An arginine on a target helix marked this site on the Immunity protein 30 domain-containing protein, a bacterial protein. The starting 65-residue minibinder met it through both side chain and backbone. All structures and binding effects described here were predicted, and none was measured.

Target sequence: MDKNEIIILLQKGINPYEEYYIEDKVMKAMLEYPNPFELVAPILEIIESNPDIDFGIPGDLVHFVEKFYKKGYEELLLKSVRKSPTMHNIWMLHRCYIDEDNPLHSKFALLIKEIKEDESVSSKIKKVIEEFSW

Starting binder: FSQYSGMTPQEMKEAVLREMPGMSVEQRLDLIQWLRYKGRGWSEEKKRMAESLIEELERSVRALR

This is the structural model for those sequences.
């Protein structure tokens, strides 16, 4: 199964009525894809483009991209949050932020400060940020 | 993690501390997030317990990463 087929199937899994999940066949295809890291940016786009969808706590998409922690995921996450902060990608950013020795830790902190000071960012997102220690 | 929803604050504390050593980093991060999200509707005492457990979980994640 190629990259575009995988992403199309992931988008079809979006469900406004119940928690998002990845079918076992699709998850197997993602894990067997020759360079699974190529799926990280498209998955982050699914999350950032669908702010009202329940992707879980944190759910299969987040667990998949977090396999690339300290392997390039964090920089892509920073871009996603900067482009469109959502409840889920703020949660993902905080999961990275806990590691104070991460080379990008100061960039996580700076981005959160910028979002808190940005008047165009909704009060809902700012409340999500305030639920965590930064 | 739904088992913690029906517990008293003390029961939850004891269960989490007992189970935490066997959790992966991923499971500990998941539990932190679950406690924050599901804890929104809990009593103030149970919310304070959740915050204390979150601090323990975060310390353990830092030690493992």
């Amino acid at each position: 199964m190629d990259k575009n087929e995988i992403i199309i199937l992931l988008q079809k899994g979006i469900n406004p009525y119940e928690e998002y999940y990845i079918e076992d066949k699709v998850m197997k295809a993602m894990l067997e894809y020759p360079n699974p890291f190529e799926l990280v940016a498209p998955i982050l786009e699914i999350i950032e483009s669908n702010p009202d969808i329940d992707f879980g706590i944190p759910g299969d998409l987040v667990h998949f991209v977090e396999k690339f922690y300290k392997k390039g995921y964090e920089e892509l996450l920073l871009k996603s949050v900067r482009k469109s902060p959502t409840m889920h990608n703020i949660w993902m950013l905080h999961r990275c932020y806990i590691d104070e020795d991460n080379p990008l830790h100061s960039k996580f902190a700076l981005l959160i400060k910028e979002i808190k000071e940005d008047e165009s960012v909704s009060s809902k997102i700012k409340k999500v940020i305030e639920e965590f220690s930064w | 993690f739904s088992q913690y929803s029906g517990m008293t604050p003390q029961e939850m504390k004891e269960a989490v501390l007992r189970e935490m050593p066997g959790m992966s980093v991923e499971q500990r991060l998941d539990l932190i997030q679950w406690l924050r999200y599901k804890g929104r509707g809990w009593s103030e005492e149970k919310k304070r317990m959740a915050e204390s457990l979150i601090e323990e979980l975060e310390r353990s994640v830092r030690a493992l990463r």

That arginine, the target's Arg95, formed a salt bridge with binder Asp30 and hydrogen bonds with binder Leu29, Gln33 and Arg65. The binder's second helix also lay across the target's His63, Ile57, Pro58, Trp91 and Phe132, while its third helix rested on the target's Ile98. Each step tested a mutation on the incumbent, the best design up to that point.

## Step 1: E45A

Within the binder, the E45A change increased predicted affinity, and the variant became the incumbent. Neither glutamate nor alanine at this third-helix position held a contact with the target. Elsewhere, binder Gln33 traded the target's Pro58 for Phe132, and binder Tyr37 and Lys38 reached its Met87 and Ile57, respectively. Alanine favors helices, so the benefit may have been indirect.

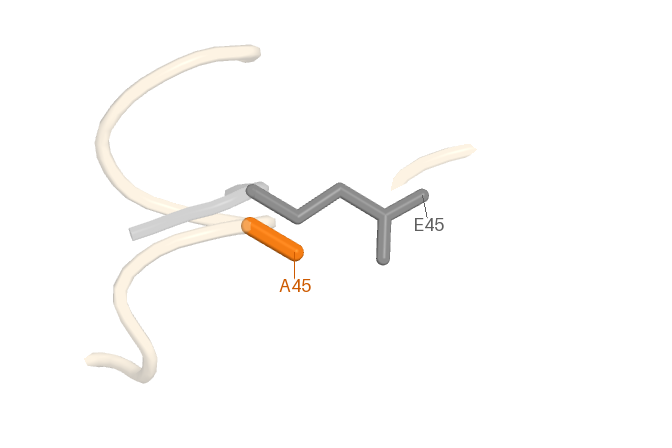
E45A, with no target residue near enough to draw; close-ups show the old side chain in gray, the new in orange and target residues in blue. Only one of the repeated predictions is pictured each time, with dashes for its possible hydrogen bonds; the text counts only contacts that most of the models share.

## Step 2: Y37K

With Y37K, predicted binding suffered badly. Tyr37, on the second helix, had lain against the target's Ile57, Met87 and Trp91, whereas the lysine variant could not be placed reliably. A flexible, charged side chain was probably a poor substitute for an aromatic ring on this nonpolar patch.

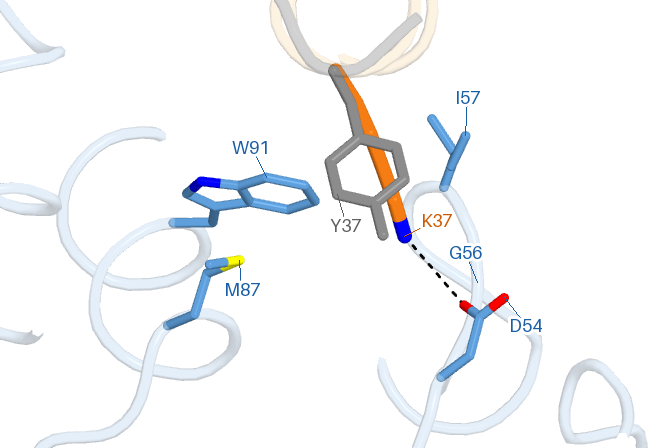
Y37K beside the target's Ile57, Met87 and Trp91.

## Step 3: D30N

Modelled binding after D30N was sharply reduced. Binder Asp30 had touched the target's Pro58, hydrogen-bonded to His63 and paired with Arg95. Asparagine has nearly the same shape but no charge, and it left the binding mode uncertain, which suggested that the carboxylate itself mattered.

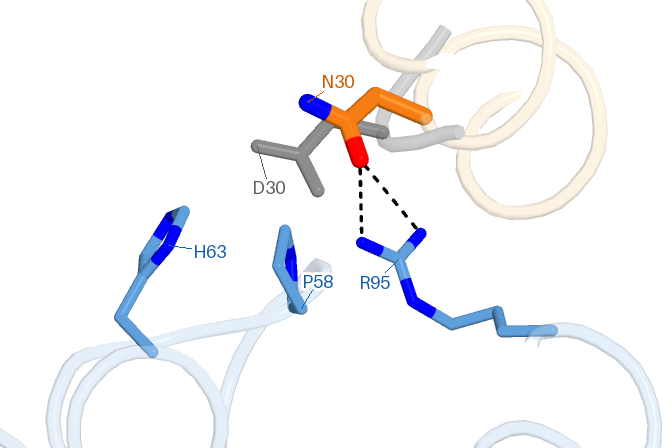
D30N with the target's Pro58, His63 and Arg95.

## Step 4: I32R

The I32R change greatly decreased predicted affinity. Ile32, on the second helix, had only grazed the target's Ile98, yet arginine gave no dependable complex. So slight a contact did not explain the loss. The charge may have disturbed the binder's own packing or been unwelcome near the target's Arg95.

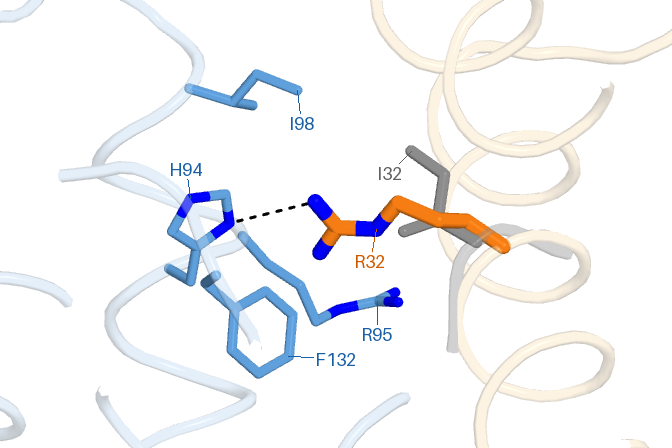
I32R near the target's His94, Arg95, Ile98 and Phe132.

## Step 5: Q33L

With Q33L, computed binding improved, and the mutation was carried forward. Binder Gln33 had rested against the target's Ile57, Trp91 and Phe132 and hydrogen-bonded to Arg95. Leucine gave up that bond and nestled among Pro58, Trp91, Arg95 and Phe132. These largely nonpolar surroundings seemed to suit a compact hydrocarbon better than an amide, even though the contacts that binder Tyr37 and Lys38 had gained in step 1 lapsed.

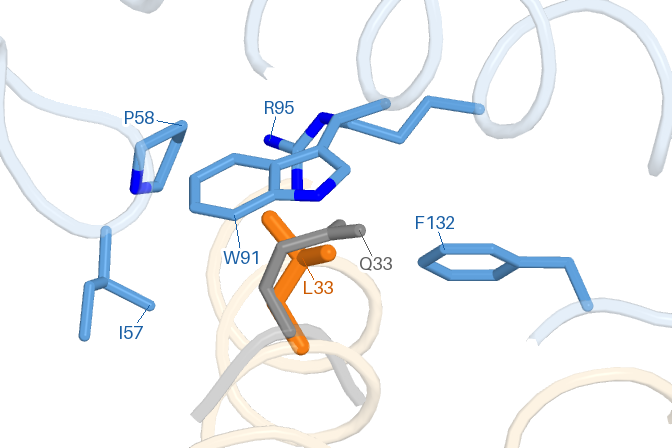
Q33L among the target's Ile57, Pro58, Trp91, Arg95 and Phe132.

## Step 6: R40T

Predicted binding after R40T was essentially unchanged, so the incumbent stood. Threonine lost the salt bridge from binder Arg40 to the target's Glu131, while binder Arg36 and Tyr37 came into contact with that glutamate. The bridge was either worth little, as is common for exposed ion pairs, or offset by those neighbors.

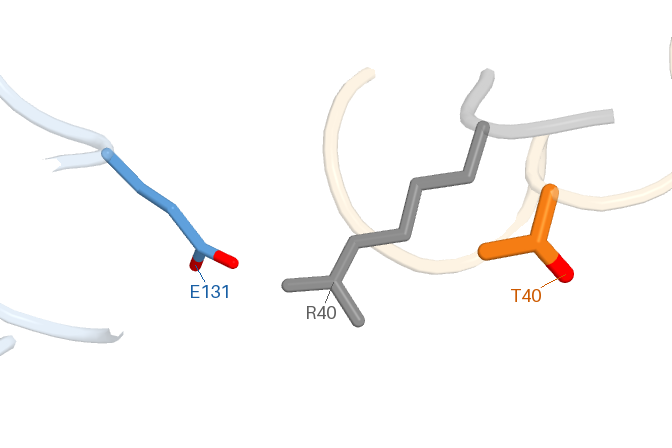
R40T opposite the target's Glu131.

## Step 7: R36Q

The R36Q change raised predicted affinity and joined the incumbent. Like the arginine before it, binder Gln36 hydrogen-bonded to the backbone of the target's Glu131 and leaned on Phe132. It also settled against Glu131, and binder Tyr37 regained the target's Met87. A shorter, neutral side chain apparently supplied the same hydrogen bond with a closer fit.

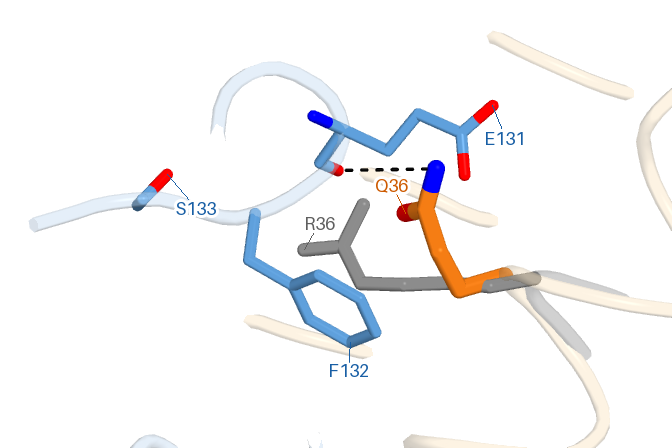
R36Q alongside the target's Glu131, Phe132 and Ser133.

## Step 8: E55A

As for E55A, modelled binding was about the same, and the mutation was not kept. This third-helix position had no lasting contact with the target in either form, although binder Arg65 now touched the target's Asp99. Replacing a glutamate with alanine away from the interface was thus no general recipe.

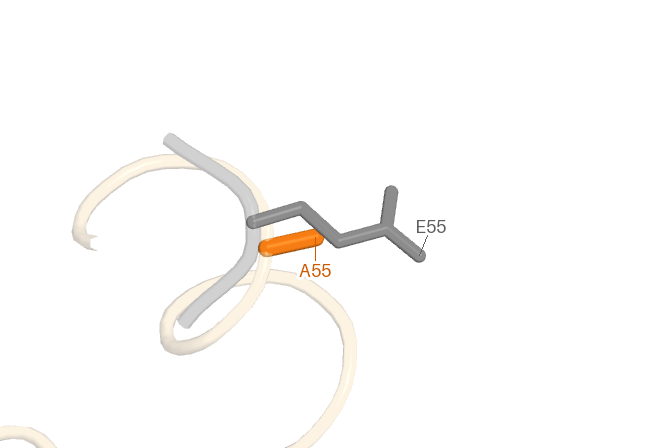
E55A, with no target residue close enough to be drawn.

## Step 9: Q10E

Computed binding after Q10E stayed about level, leaving the incumbent in place. Position 10, on the binder's first helix, engaged the target as neither glutamine nor glutamate, so the added charge presumably had little to act on. Binder Arg65 again met the target's Asp99, to no evident benefit.

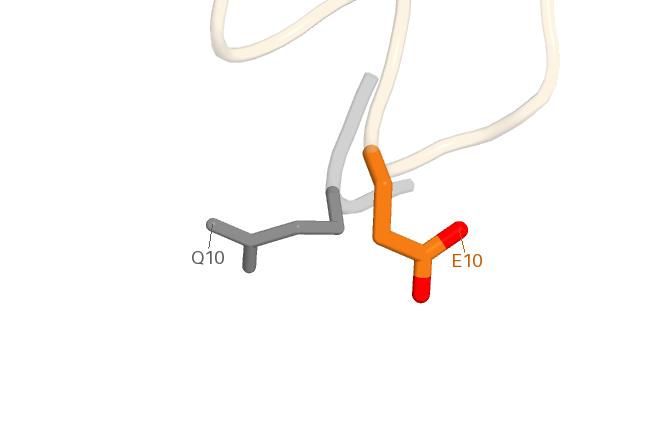
Q10E, with no target residue within drawing range.

## Step 10: E58Y

The E58Y change lowered predicted affinity. On the third helix, tyrosine kept the glutamate's contact with the target's Ile98 and added His94. However, binder Leu33, Gln36 and Val61 lost the target's Ile57, Glu131 and Ile98, respectively. The ring may have bought its new contact by nudging the rest of the interface out of place.

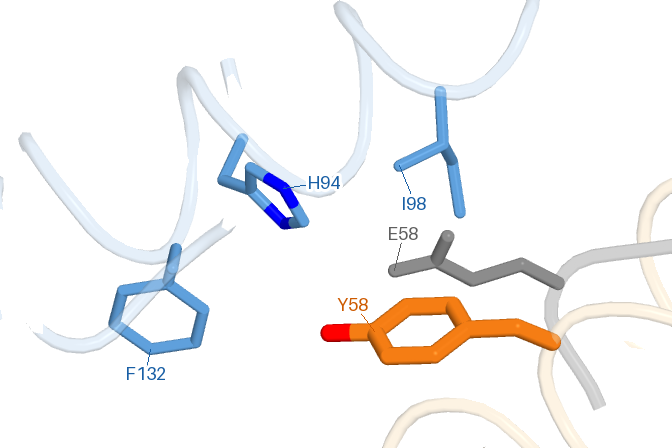
E58Y near the target's His94, Ile98 and Phe132.

## Step 11: L33F

With L33F, modelled binding suffered heavily. In the incumbent, binder Leu33 sat among the target's Ile57, Pro58, Trp91 and Phe132, but with phenylalanine no trustworthy arrangement emerged. Both side chains are hydrophobic, so the likely difficulty was fitting a flat, rigid ring where a branched chain had been.

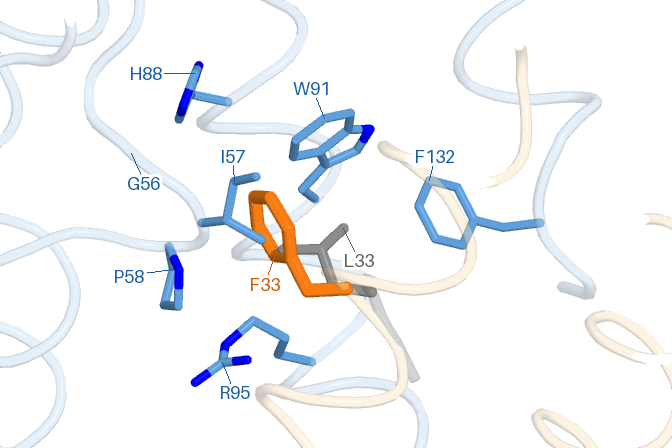
L33F amid the target's Ile57, Pro58, Trp91 and Phe132.

## Step 12: S43T

Binding after S43T was predicted to be much as before, and serine stayed. This conservative swap lay in a binder loop, where neither residue kept hold of the target. The contact between binder Arg65 and the target's Asp99 reappeared, once more without apparent effect.

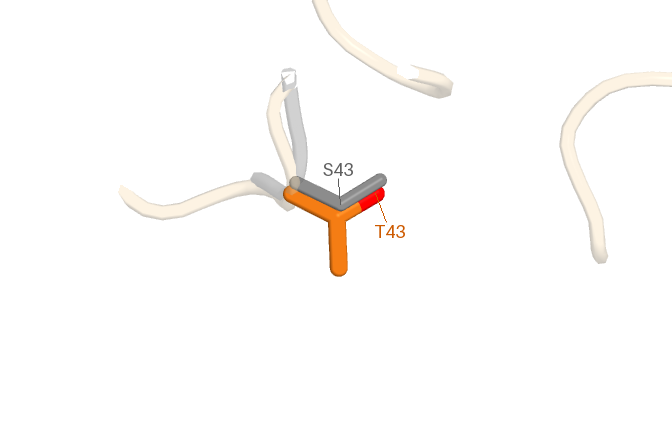
S43T, with no target residue near enough to show.

## Step 13: R65A

The R65A change left predicted affinity about the same and was not adopted. The binder's terminal arginine had hydrogen-bonded to the target's Tyr69 and the backbone of Arg95, whereas alanine merely brushed Asp99. Bonds from a mobile chain end may be worth little, or new contacts from binder Leu33 to the target's Arg95 and from binder Lys38 to its Ile57 may have compensated.

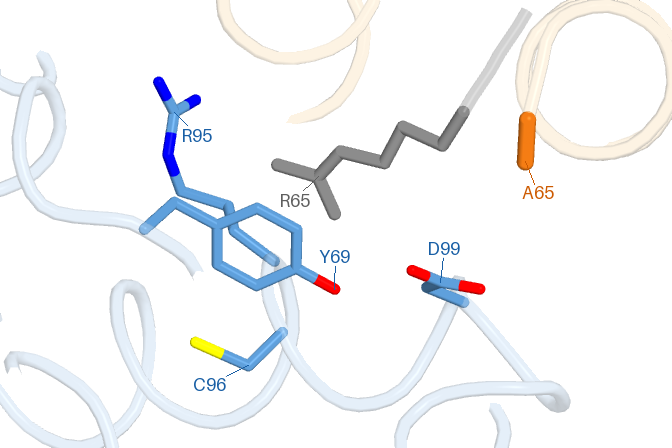
R65A by the target's Tyr69, Arg95, Cys96 and Asp99.

## Step 14: E26M

In the case of E26M, computed binding fell steeply. Methionine, on the second helix, retained the glutamate's contact with the target's His63 and also reached Glu66, while binder Tyr37 lost the target's Met87. These small shifts did not account for so large a drop. The acid may have helped through longer-range attraction to the target's Arg95.

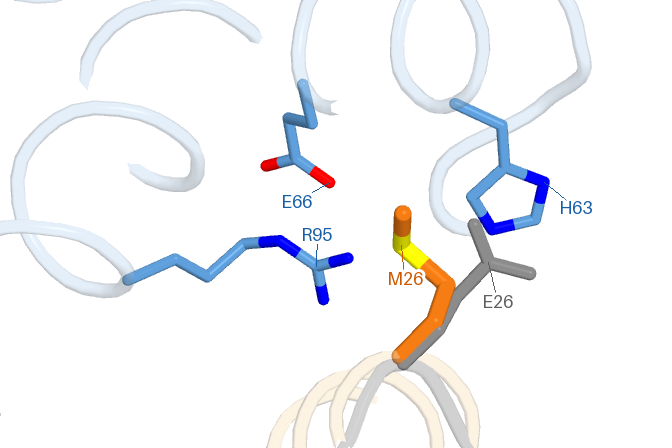
E26M with the target's His63, Glu66 and Arg95.

## Step 15: R62L

Predicted binding after R62L was greatly reduced. Arg62, on the third helix, had lain along the target's Ile98 and Glu100, and the leucine variant found no convincing position on the target. Arginine offers both a hydrocarbon stem for the isoleucine and a positive tip for an acidic loop; leucine probably could serve only the former.

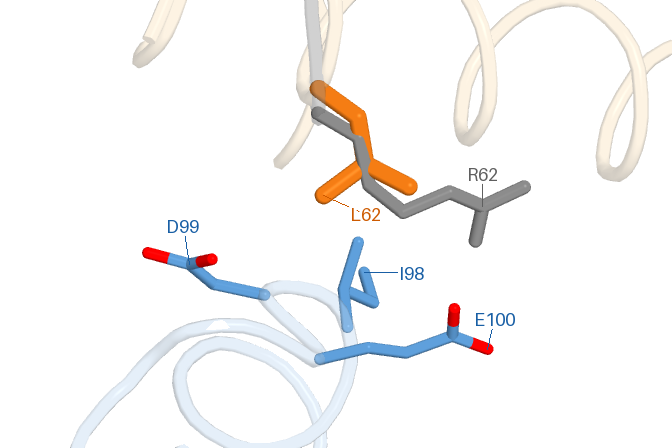
R62L, laid onto the earlier design's pose, with the target's Ile98, Asp99 and Glu100.

## Step 16: V61F

The V61F change decreased predicted affinity. Phenylalanine touched the target's Ile98, as valine had, but binder Arg62 lost its contact there. Binder Arg65 also left the target's Tyr69 and Arg95 for a salt bridge with Asp99. Since Arg65 had appeared dispensable, crowding of the third helix around Ile98 was the likelier cause.

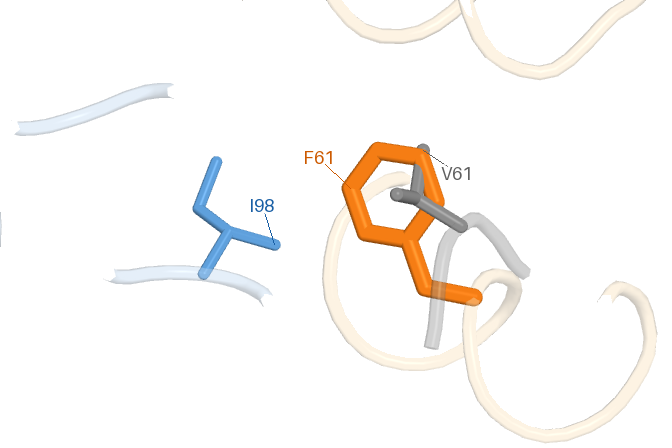
V61F against the target's Ile98.

## Step 17: L33W

With L33W, modelled binding worsened. Tryptophan kept leucine's contacts with the target's Ile57, Pro58 and Trp91 and reached His88, Met92 and Arg95, but gave up Phe132. Binder Gln36 and Tyr37 also stopped resting on the target's Glu131 and Met87, respectively. The larger tryptophan did less harm than phenylalanine, so shape, and not size alone, seemed to govern this position.

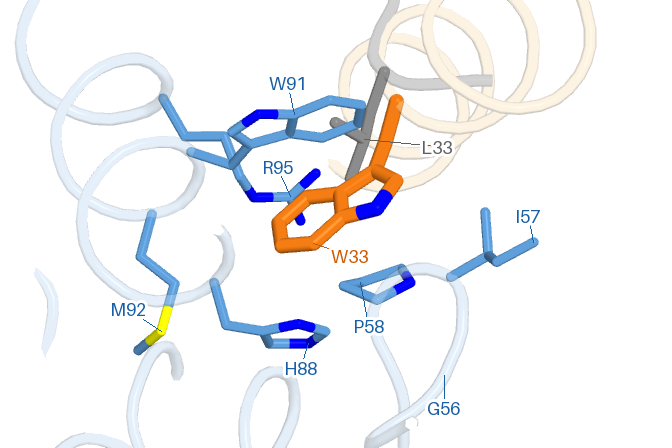
L33W among the target's Ile57, Pro58, His88, Trp91, Met92 and Arg95.

## Step 18: D30L

Computed binding after D30L was far weaker. Leucine could supply neither binder Asp30's hydrogen bond to the target's His63 nor its salt bridge to Arg95, and the complex could not be modelled with confidence. Polar and nonpolar replacements had now fared alike, pointing to their shared lack of negative charge.

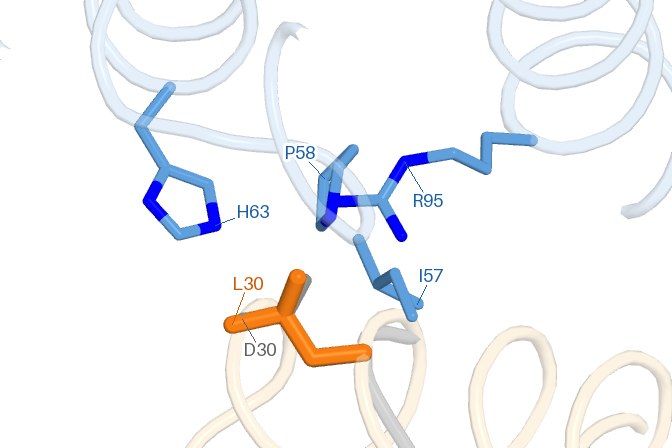
D30L, laid onto the earlier design's pose, with the target's Ile57, Pro58, His63 and Arg95.

## The resulting design

The best design overall carried E45A+Q33L+R36Q. It was predicted to bind far better than the starting binder, with a confidently modelled interface.

Final binder: FSQYSGMTPQEMKEAVLREMPGMSVEQRLDLILWLQYKGRGWSEAKKRMAESLIEELERSVRALR

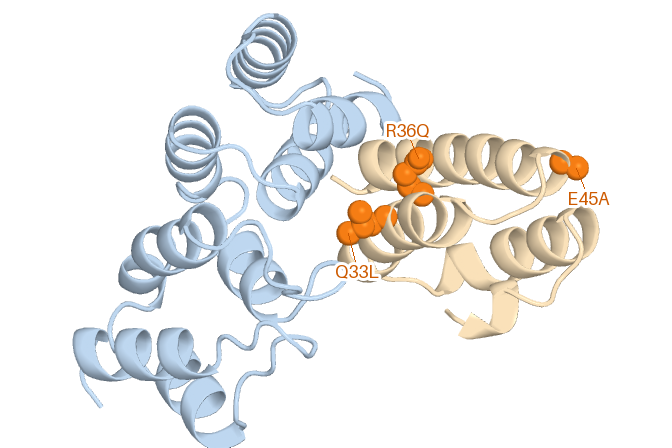
The whole final complex, with the target in pale blue, the binder in pale orange and the side chains that differ from the start as orange spheres.

## What this target wants

The predictions favored a second helix that matched charge on one part of the site and nonpolar shape on the other. Toward the target's His63 and Arg95, that meant aspartate at binder position 30 and glutamate at 26, with Leu29 also holding Arg95. Toward the target's Ile57, Pro58, Met87, Trp91 and Phe132, it meant leucine at binder position 33 and tyrosine at 37. Glutamine at 36 was preferred to arginine beside the target's Glu131.

Around the target's Ile98, the predictions favored keeping binder Glu58, the small Val61 and the long, positive Arg62. Binder Ile32 was worth preserving despite its slight contact, and Ala45 helped from outside the interface. Binder positions 10, 40, 43, 55 and 65 tolerated the substitutions tried.

The changes to avoid, by these predictions, were removing the binder's charge at 26, 30 or 62, adding a positive charge at 32 or 37, and placing aromatic rings at 33, 58 or 61. Reaching more of the target did not by itself improve predicted binding.